# Mutations in a nanobody designed against a Bacteroidota nucleotidyltransferase domain-containing protein

Target sequence: MIELKPYHKAIQEICKSQGVKRLELFGSYARNDFKKDSDMDFLVEFDLKQSGIFDRYLALLEALEKIFRKKVDLVEISSIKNPILLKSVSQDRKTVYEA

Starting nanobody (both chains numbered sequentially): EVQLQASGGGLVQAGGSLRLSCAASGRTSDIISVAWFRQAPGKEREFVTAILWRGPITSYTDSVKGRFTISRDNAKNTVYLEMNSLKPEDTAVYYCATRVKLNGRKVSSLLAYDYWGQGTQVTVSS

Co-folded model of the target and the binder:
Amino acid sequence: MIELKPYHKAIQEICKSQGVKRLELFGSYARNDFKKDSDMDFLVEFDLKQSGIFDRYLALLEALEKIFRKKVDLVEISSIKNPILLKSVSQDRKTVYEA
Amino acid sequence: EVQLQASGGGLVQAGGSLRLSCAASGRTSDIISVAWFRQAPGKEREFVTAILWRGPITSYTDSVKGRFTISRDNAKNTVYLEMNSLKPEDTAVYYCATRVKLNGRKVSSLLAYDYWGQGTQVTVSS
């Protein structure tokens, strides 16, 4: 199981600065069945009252890759059009940040 | 490795419209975003617009907001730039580019794109 507590302050700072409402880990890292070369999968929900979501997405992605020193697959929640897929992702997710 | 093919440029009168295409091939699953840049004679290459590869989120430089629309057709791995209400100052060679990984590059670098297409000339006459 990847331990997230050492990273909590850094994650909180970037999520606050980029207007994140919710950040969740999913996929193999959330299930604790990842391999050495597995991507870390995150699902993000942004505060849409603020503009500049494109730049905020890239800033969050950059920060997460620097924090964890791993390739990150960052999925923005509105990009998931299939509700069955969204439910599947939610079954094995772990909350990392909530505003 | 990603290959990009930009097309759709041409000569148009002011107030007219053009649609550019950027077709991606190769390891397209690695693409994070696709952007359009342009370079007018004697000027530096400048950012025009970008779209995330996986979602509807876009960004536009101020001078094209409301006139240009970027879109994506996932089935064709193609990004489009619809340019309306064209002005002579939009005259430039337009380039599409992809970012596939950050690789430690900062998000504010407009030149931190990994793969570039050949340019397509857009000329807007007055």

All structures and outcomes were computed, and none was confirmed by experiment.

## Mutant 1

Alanine 50 was mutated to glycine and isoleucine 51 to aspartate, both in CDR2. Ala50 had packed against target Phe54, which Ile51 only grazed. The variant looked like a worse binder than the starting baseline in the prediction. It could not be placed reliably, perhaps because glycine removed packing or aspartate put charge at a normally buried position.

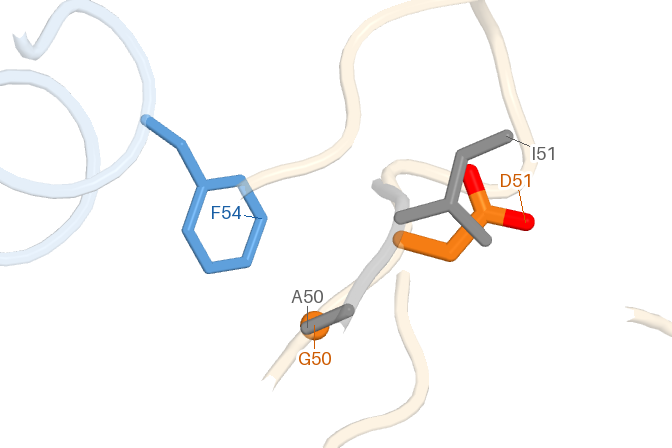
Alanine 50 to glycine and isoleucine 51 to aspartate near target Phe54, with old side chains gray, new ones orange and target residues blue. Each close-up shows one of several predicted models, with close polar atoms joined by dashes; the text goes by what most predictions agree on, which may be fewer bonds.

## Mutant 2

Leucine 52 was changed to proline and threonine 58 to valine. Leu52 had rested on target Phe54 and Tyr57, while Thr58 brushed Phe54. With these swaps, the nanobody ended up a weaker predicted binder. Its pose was uncertain; proline may have distorted CDR2.

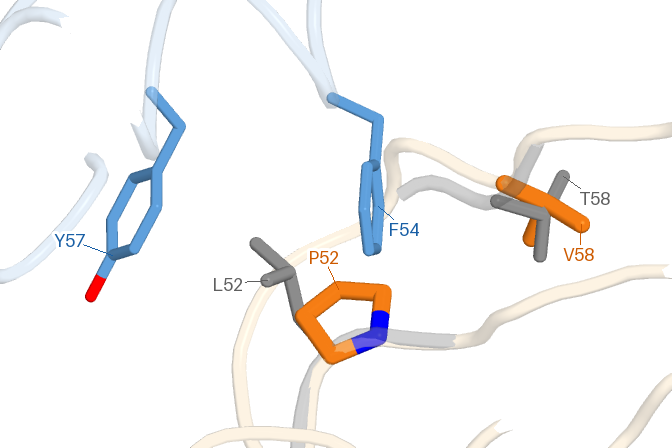
Leucine 52 to proline and threonine 58 to valine, overlaid on the baseline pose near target Phe54 and Tyr57.

## Mutant 3

Isoleucine 51 became lysine and leucine 52 became arginine, replacing side chains beside target Phe54 and, for Leu52, Tyr57. This sequence was predicted to bind far more loosely. No dependable pose emerged, and the charges probably suited this hydrophobic region poorly.

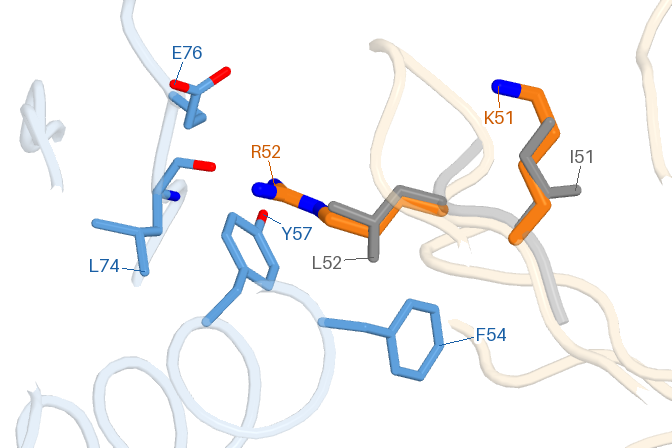
Isoleucine 51 to lysine and leucine 52 to arginine, overlaid on the baseline pose near target Phe54, Tyr57, Leu74 and Glu76.

## Mutant 4

Isoleucine 51, at the edge of target Phe54, was mutated to valine, and asparagine 103, a CDR3 residue without stable target contact, to serine. The pair seemed to help predicted binding greatly and became the baseline. The pose shifted, but neither residue gained contacts, leaving the improvement unexplained.

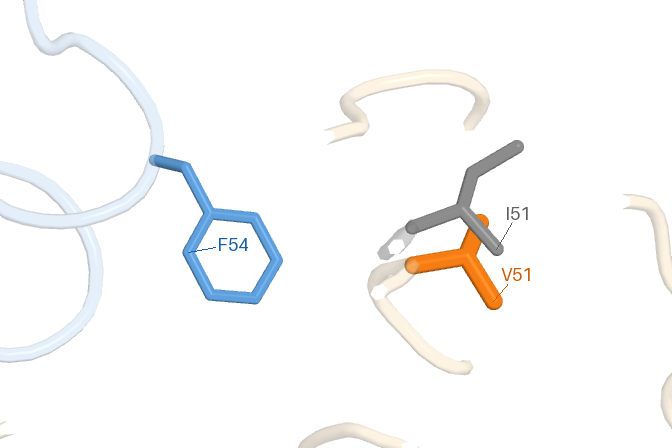
Isoleucine 51 to valine beside target Phe54.

## Mutant 5

Valine 51 and serine 59 were each mutated to leucine. Val51 had skimmed target Phe54, and Ser59 had packed against it. By prediction, this variant might well bind as tightly as the baseline, which was retained. Both leucines kept those contacts. Binder Arg105 gained a salt bridge to target Glu62 while binder Ser33 left Phe54, possibly offsetting changes.

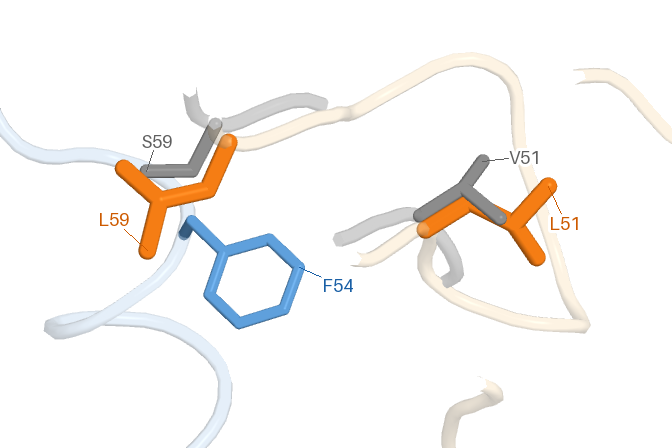
Valine 51 to leucine and serine 59 to leucine beside target Phe54.

## Mutant 6

Proline 56, which lay against target Ser79, was mutated to valine. Under this mutation, predicted affinity went up, and the mutant became the baseline. Val56 touched target Ser78 and Ser79 only lightly, so the benefit may have come from freeing the CDR2 backbone.

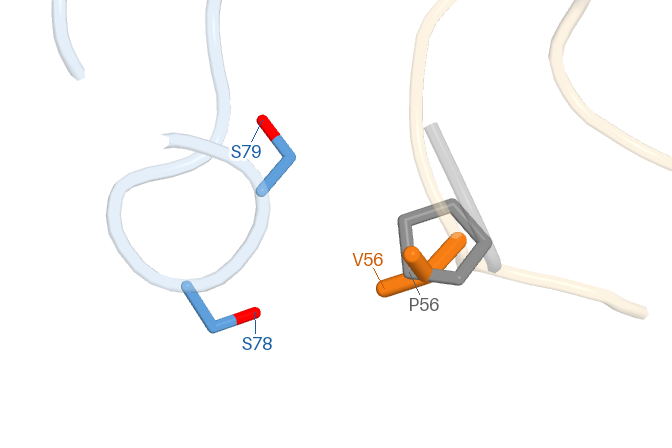
Proline 56 to valine near target Ser78 and Ser79.

## Mutant 7

Serine 33 in CDR1 was changed to asparagine and arginine 105 to glycine. Ser33 had contacted target Phe54, whereas Arg105 had no persistent partner. The variant looked like a worse binder in the model. Asn33 stayed on Phe54 and Gly105 grazed target Leu58. Despite new packing elsewhere, binder Arg99 and Leu102 lost bonds to target Glu62 and Glu65, respectively, suggesting that glycine loosened CDR3.

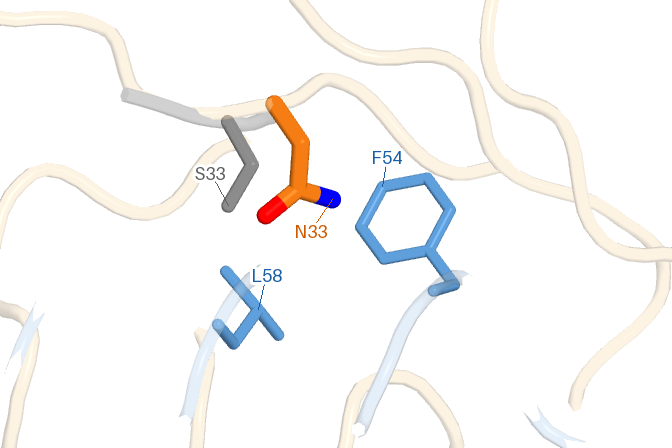
Serine 33 to asparagine near target Phe54 and Leu58.

## Mutant 8

Leucine 102 was mutated to isoleucine. It had packed against target Glu65, Lys70 and Lys71, with its backbone hydrogen-bonded to Glu65. The swap left a much weaker predicted binder with no reliable pose. Branching nearer the backbone may have disturbed the loop's fit.

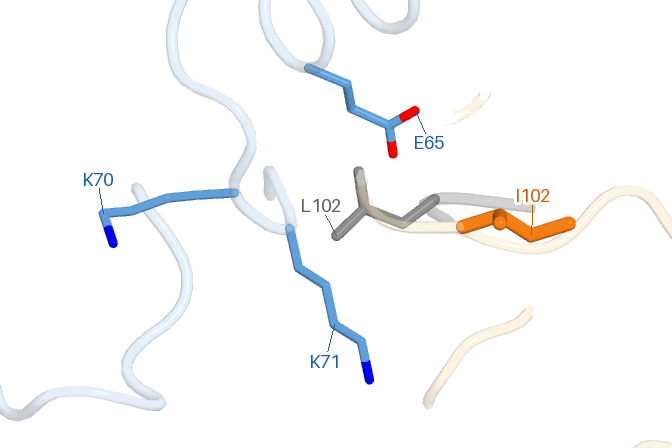
Leucine 102 to isoleucine, overlaid on the baseline pose near target Glu65, Lys70 and Lys71.

## Mutant 9

Threonine 58, marginally touching target Phe54, became serine, and valine 107, lacking a regular partner, became isoleucine. This sequence bound far more loosely in the prediction. Neither position changed its contacts, but binder Leu110 left target Asp55 and Leu58, hinting at an indirect effect on CDR3.

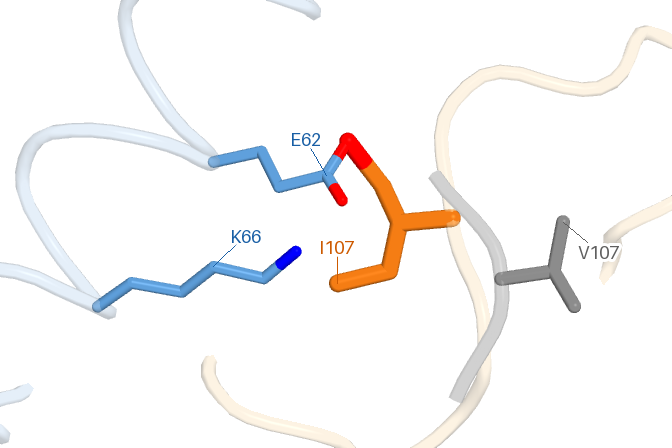
Valine 107 to isoleucine near target Glu62 and Lys66, with the baseline overlaid on the new pose.

## Mutant 10

Serine 108, hydrogen-bonded to target Glu62 and Lys66, was mutated to lysine. The change seemed to hurt predicted binding severely. Lys108 found no lasting partner, perhaps being too long or repelled by Lys66. Binder Arg99 lost its salt bridge to Glu62, although binder Arg54 gained one to target Asp73.

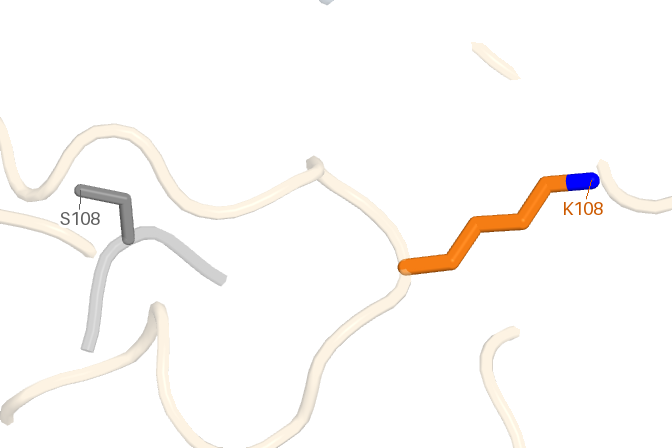
Serine 108 to lysine, with the baseline overlaid on the new pose and no target residue close enough to draw.

## Mutant 11

Isoleucine 32, which packed against target Leu61, was mutated to threonine. Taken alone, this mutation might well weaken binding, the model indicated. The smaller, more polar Thr32 lost the contact, plausibly prompting the accompanying pose shift. New packing formed, but salt bridges to target Asp39, Glu62 and Lys71 disappeared.

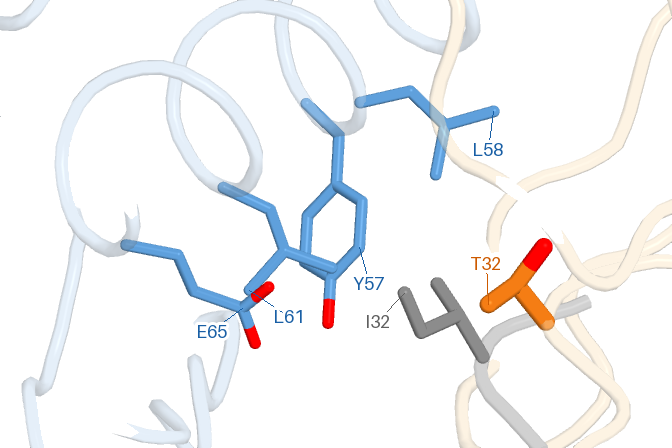
Isoleucine 32 to threonine near target Tyr57, Leu58, Leu61 and Glu65.

## Mutant 12

Isoleucine 57 was changed to leucine and leucine 102 to tyrosine. Ile57 had contacted target Ile53, Phe54 and Glu76, and Leu102 target Glu65, Lys70 and Lys71. Under these mutations, predicted affinity went down. Leu57 added target Tyr57, while Tyr102 held Glu65 but lost the lysines, suggesting that its ring fitted less well.

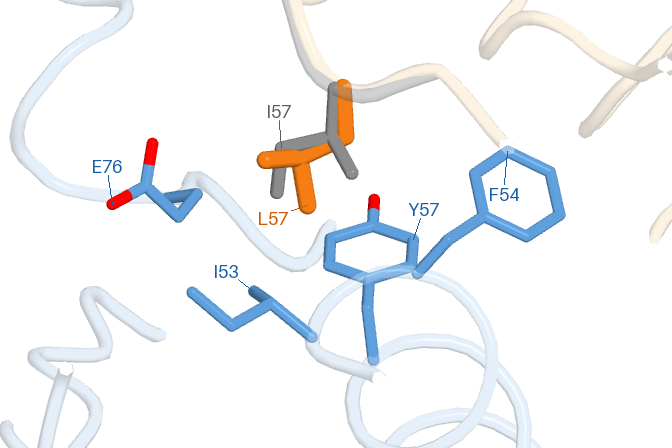
Isoleucine 57 to leucine among target Ile53, Phe54, Tyr57 and Glu76.

## Mutant 13

Serine 33, against target Phe54, was mutated to asparagine, and serine 109, without stable target contact, to aspartate. The variant looked like a better binder in the prediction and became the baseline. Asn33 kept Phe54, and Asp109 remained unengaged. The pose shifted, bringing binder Val56, Ile57 and Leu102 onto target Ser79, Tyr57 and Leu61, respectively, while binder Ile32 left Leu61. This repacking may explain the gain, but Asn33 also appeared in mutant 7, and neither mutation was tested alone.

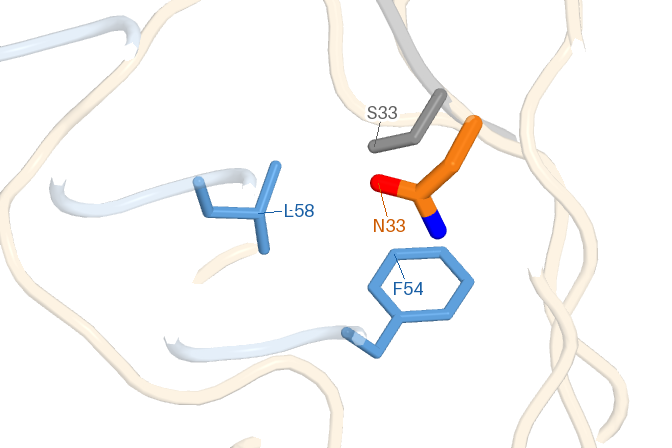
Serine 33 to asparagine beside target Phe54 and Leu58.

## Mutant 14

Leucine 52, on target Phe54 and Tyr57, became tyrosine, and valine 56, on target Ser79, became isoleucine. With both swapped in, the nanobody ended up a far weaker predicted binder. Ile56 retained Ser79 and Tyr52 additionally reached target Leu58 and Leu61, but binder Gly104 lost its backbone hydrogen bond to target Glu62. The added bulk may have displaced CDR3.

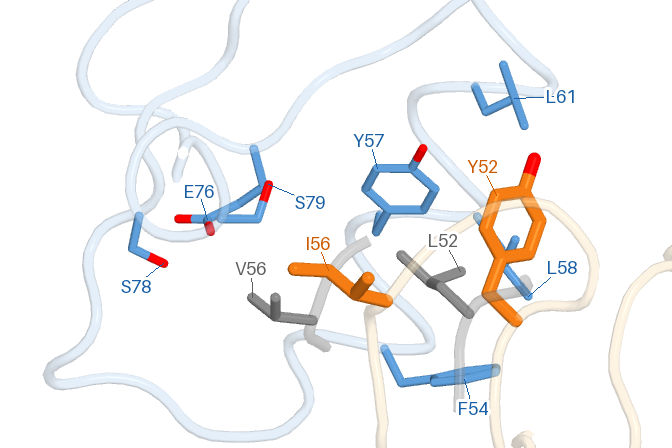
Leucine 52 to tyrosine and valine 56 to isoleucine near target Phe54, Tyr57, Leu58, Leu61, Glu76, Ser78 and Ser79.

## Mutant 15

Asparagine 33 was mutated to leucine and lysine 106 to serine. They had packed against target Phe54 and Asp55, respectively. This sequence was predicted to bind much more loosely. Leu33 added target Leu58 and Ser106 hydrogen-bonded to Asp55, so contacts offered little explanation, though losing a positive charge beside Asp55 may have mattered.

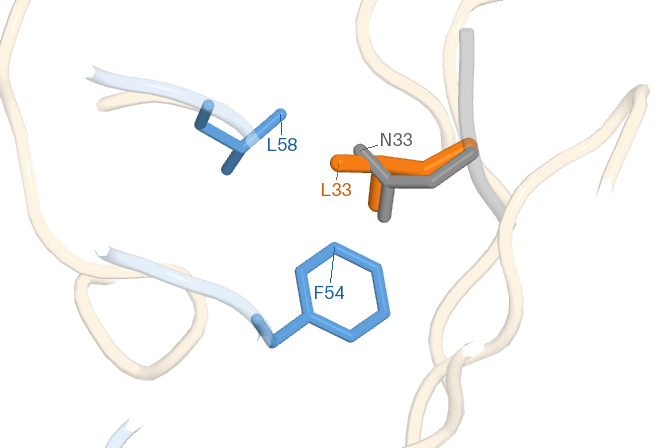
Asparagine 33 to leucine near target Phe54 and Leu58.

## Mutant 16

Isoleucine 57 was changed to tyrosine and glycine 104 to glutamate. Ile57 had contacted target Ile53, Phe54, Tyr57 and Glu76, while Gly104's backbone bonded to target Glu62. The pair seemed to hurt predicted binding. Those contacts survived and the new tyrosine reached target Phe46, but Glu104 brought a potentially repulsive charge near Glu62.

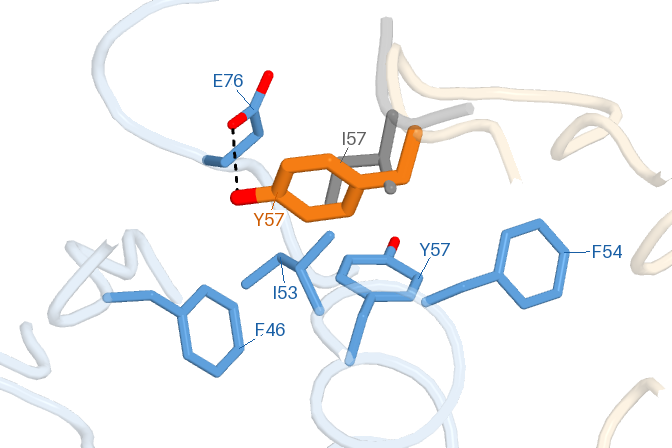
Isoleucine 57 to tyrosine among target Phe46, Ile53, Phe54, Tyr57 and Glu76.

## Mutant 17

Leucine 52, against target Phe54 and Tyr57, was mutated to alanine. Taken alone, this variant might well bind less tightly than the baseline, according to the model. Ala52 scarcely reached either ring, and the lost hydrophobic packing apparently outweighed new contacts with target Asp73 and Leu58 elsewhere.

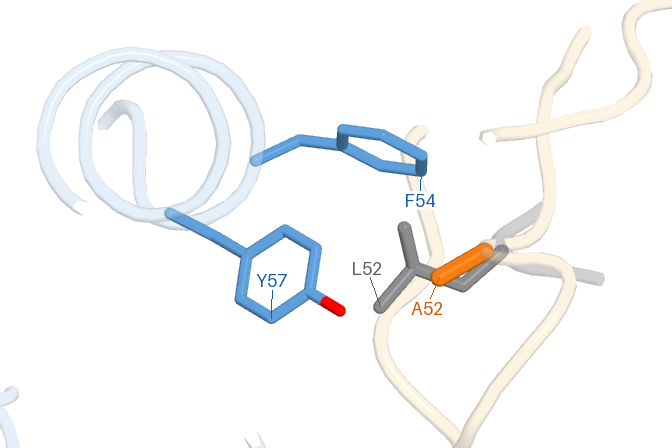
Leucine 52 to alanine beside target Phe54 and Tyr57.

## Final design and target preferences

Mutant 13 was the best overall, carrying Asn33, Val51, Val56, Ser103 and Asp109. It had a confidently modelled interface and was predicted to bind far better than the starting nanobody.

Final sequence: EVQLQASGGGLVQAGGSLRLSCAASGRTSDIINVAWFRQAPGKEREFVTAVLWRGVITSYTDSVKGRFTISRDNAKNTVYLEMNSLKPEDTAVYYCATRVKLSGRKVSDLLAYDYWGQGTQVTVSS

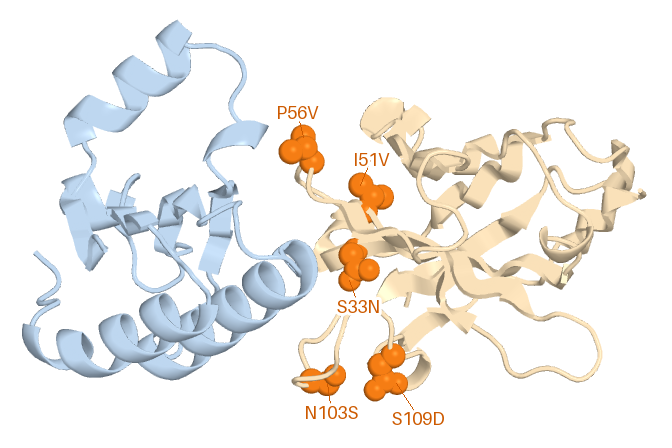
The final complex, with the target pale blue, the binder pale orange and side chains differing from the start as orange spheres.

The predictions favored covering the target's helical hydrophobic patch, with binder Asn33, Ala50, Leu52, Ile57, Ser59 and Val107 surrounding target Phe54. Medium-sized aliphatic side chains suited binder positions 52 and 57, which also met target Tyr57, and valine was preferred to proline at 56. In CDR3, the favored arrangement placed Leu102 against target Leu61 and Glu62, Lys106 against target Asp55, and the backbones of Gly104 and Val107 in hydrogen bonds with Glu62 and Asp55, respectively.

Single mutations argued against alanine at binder position 52, isoleucine at 102 and, in an earlier pose, threonine at 32 or lysine at 108. Paired mutations argued more tentatively against charge at 51 or 52, aromatic rings at 52, 57 or 102, and an acid at 104. Extra contacts alone did not reliably improve predicted binding.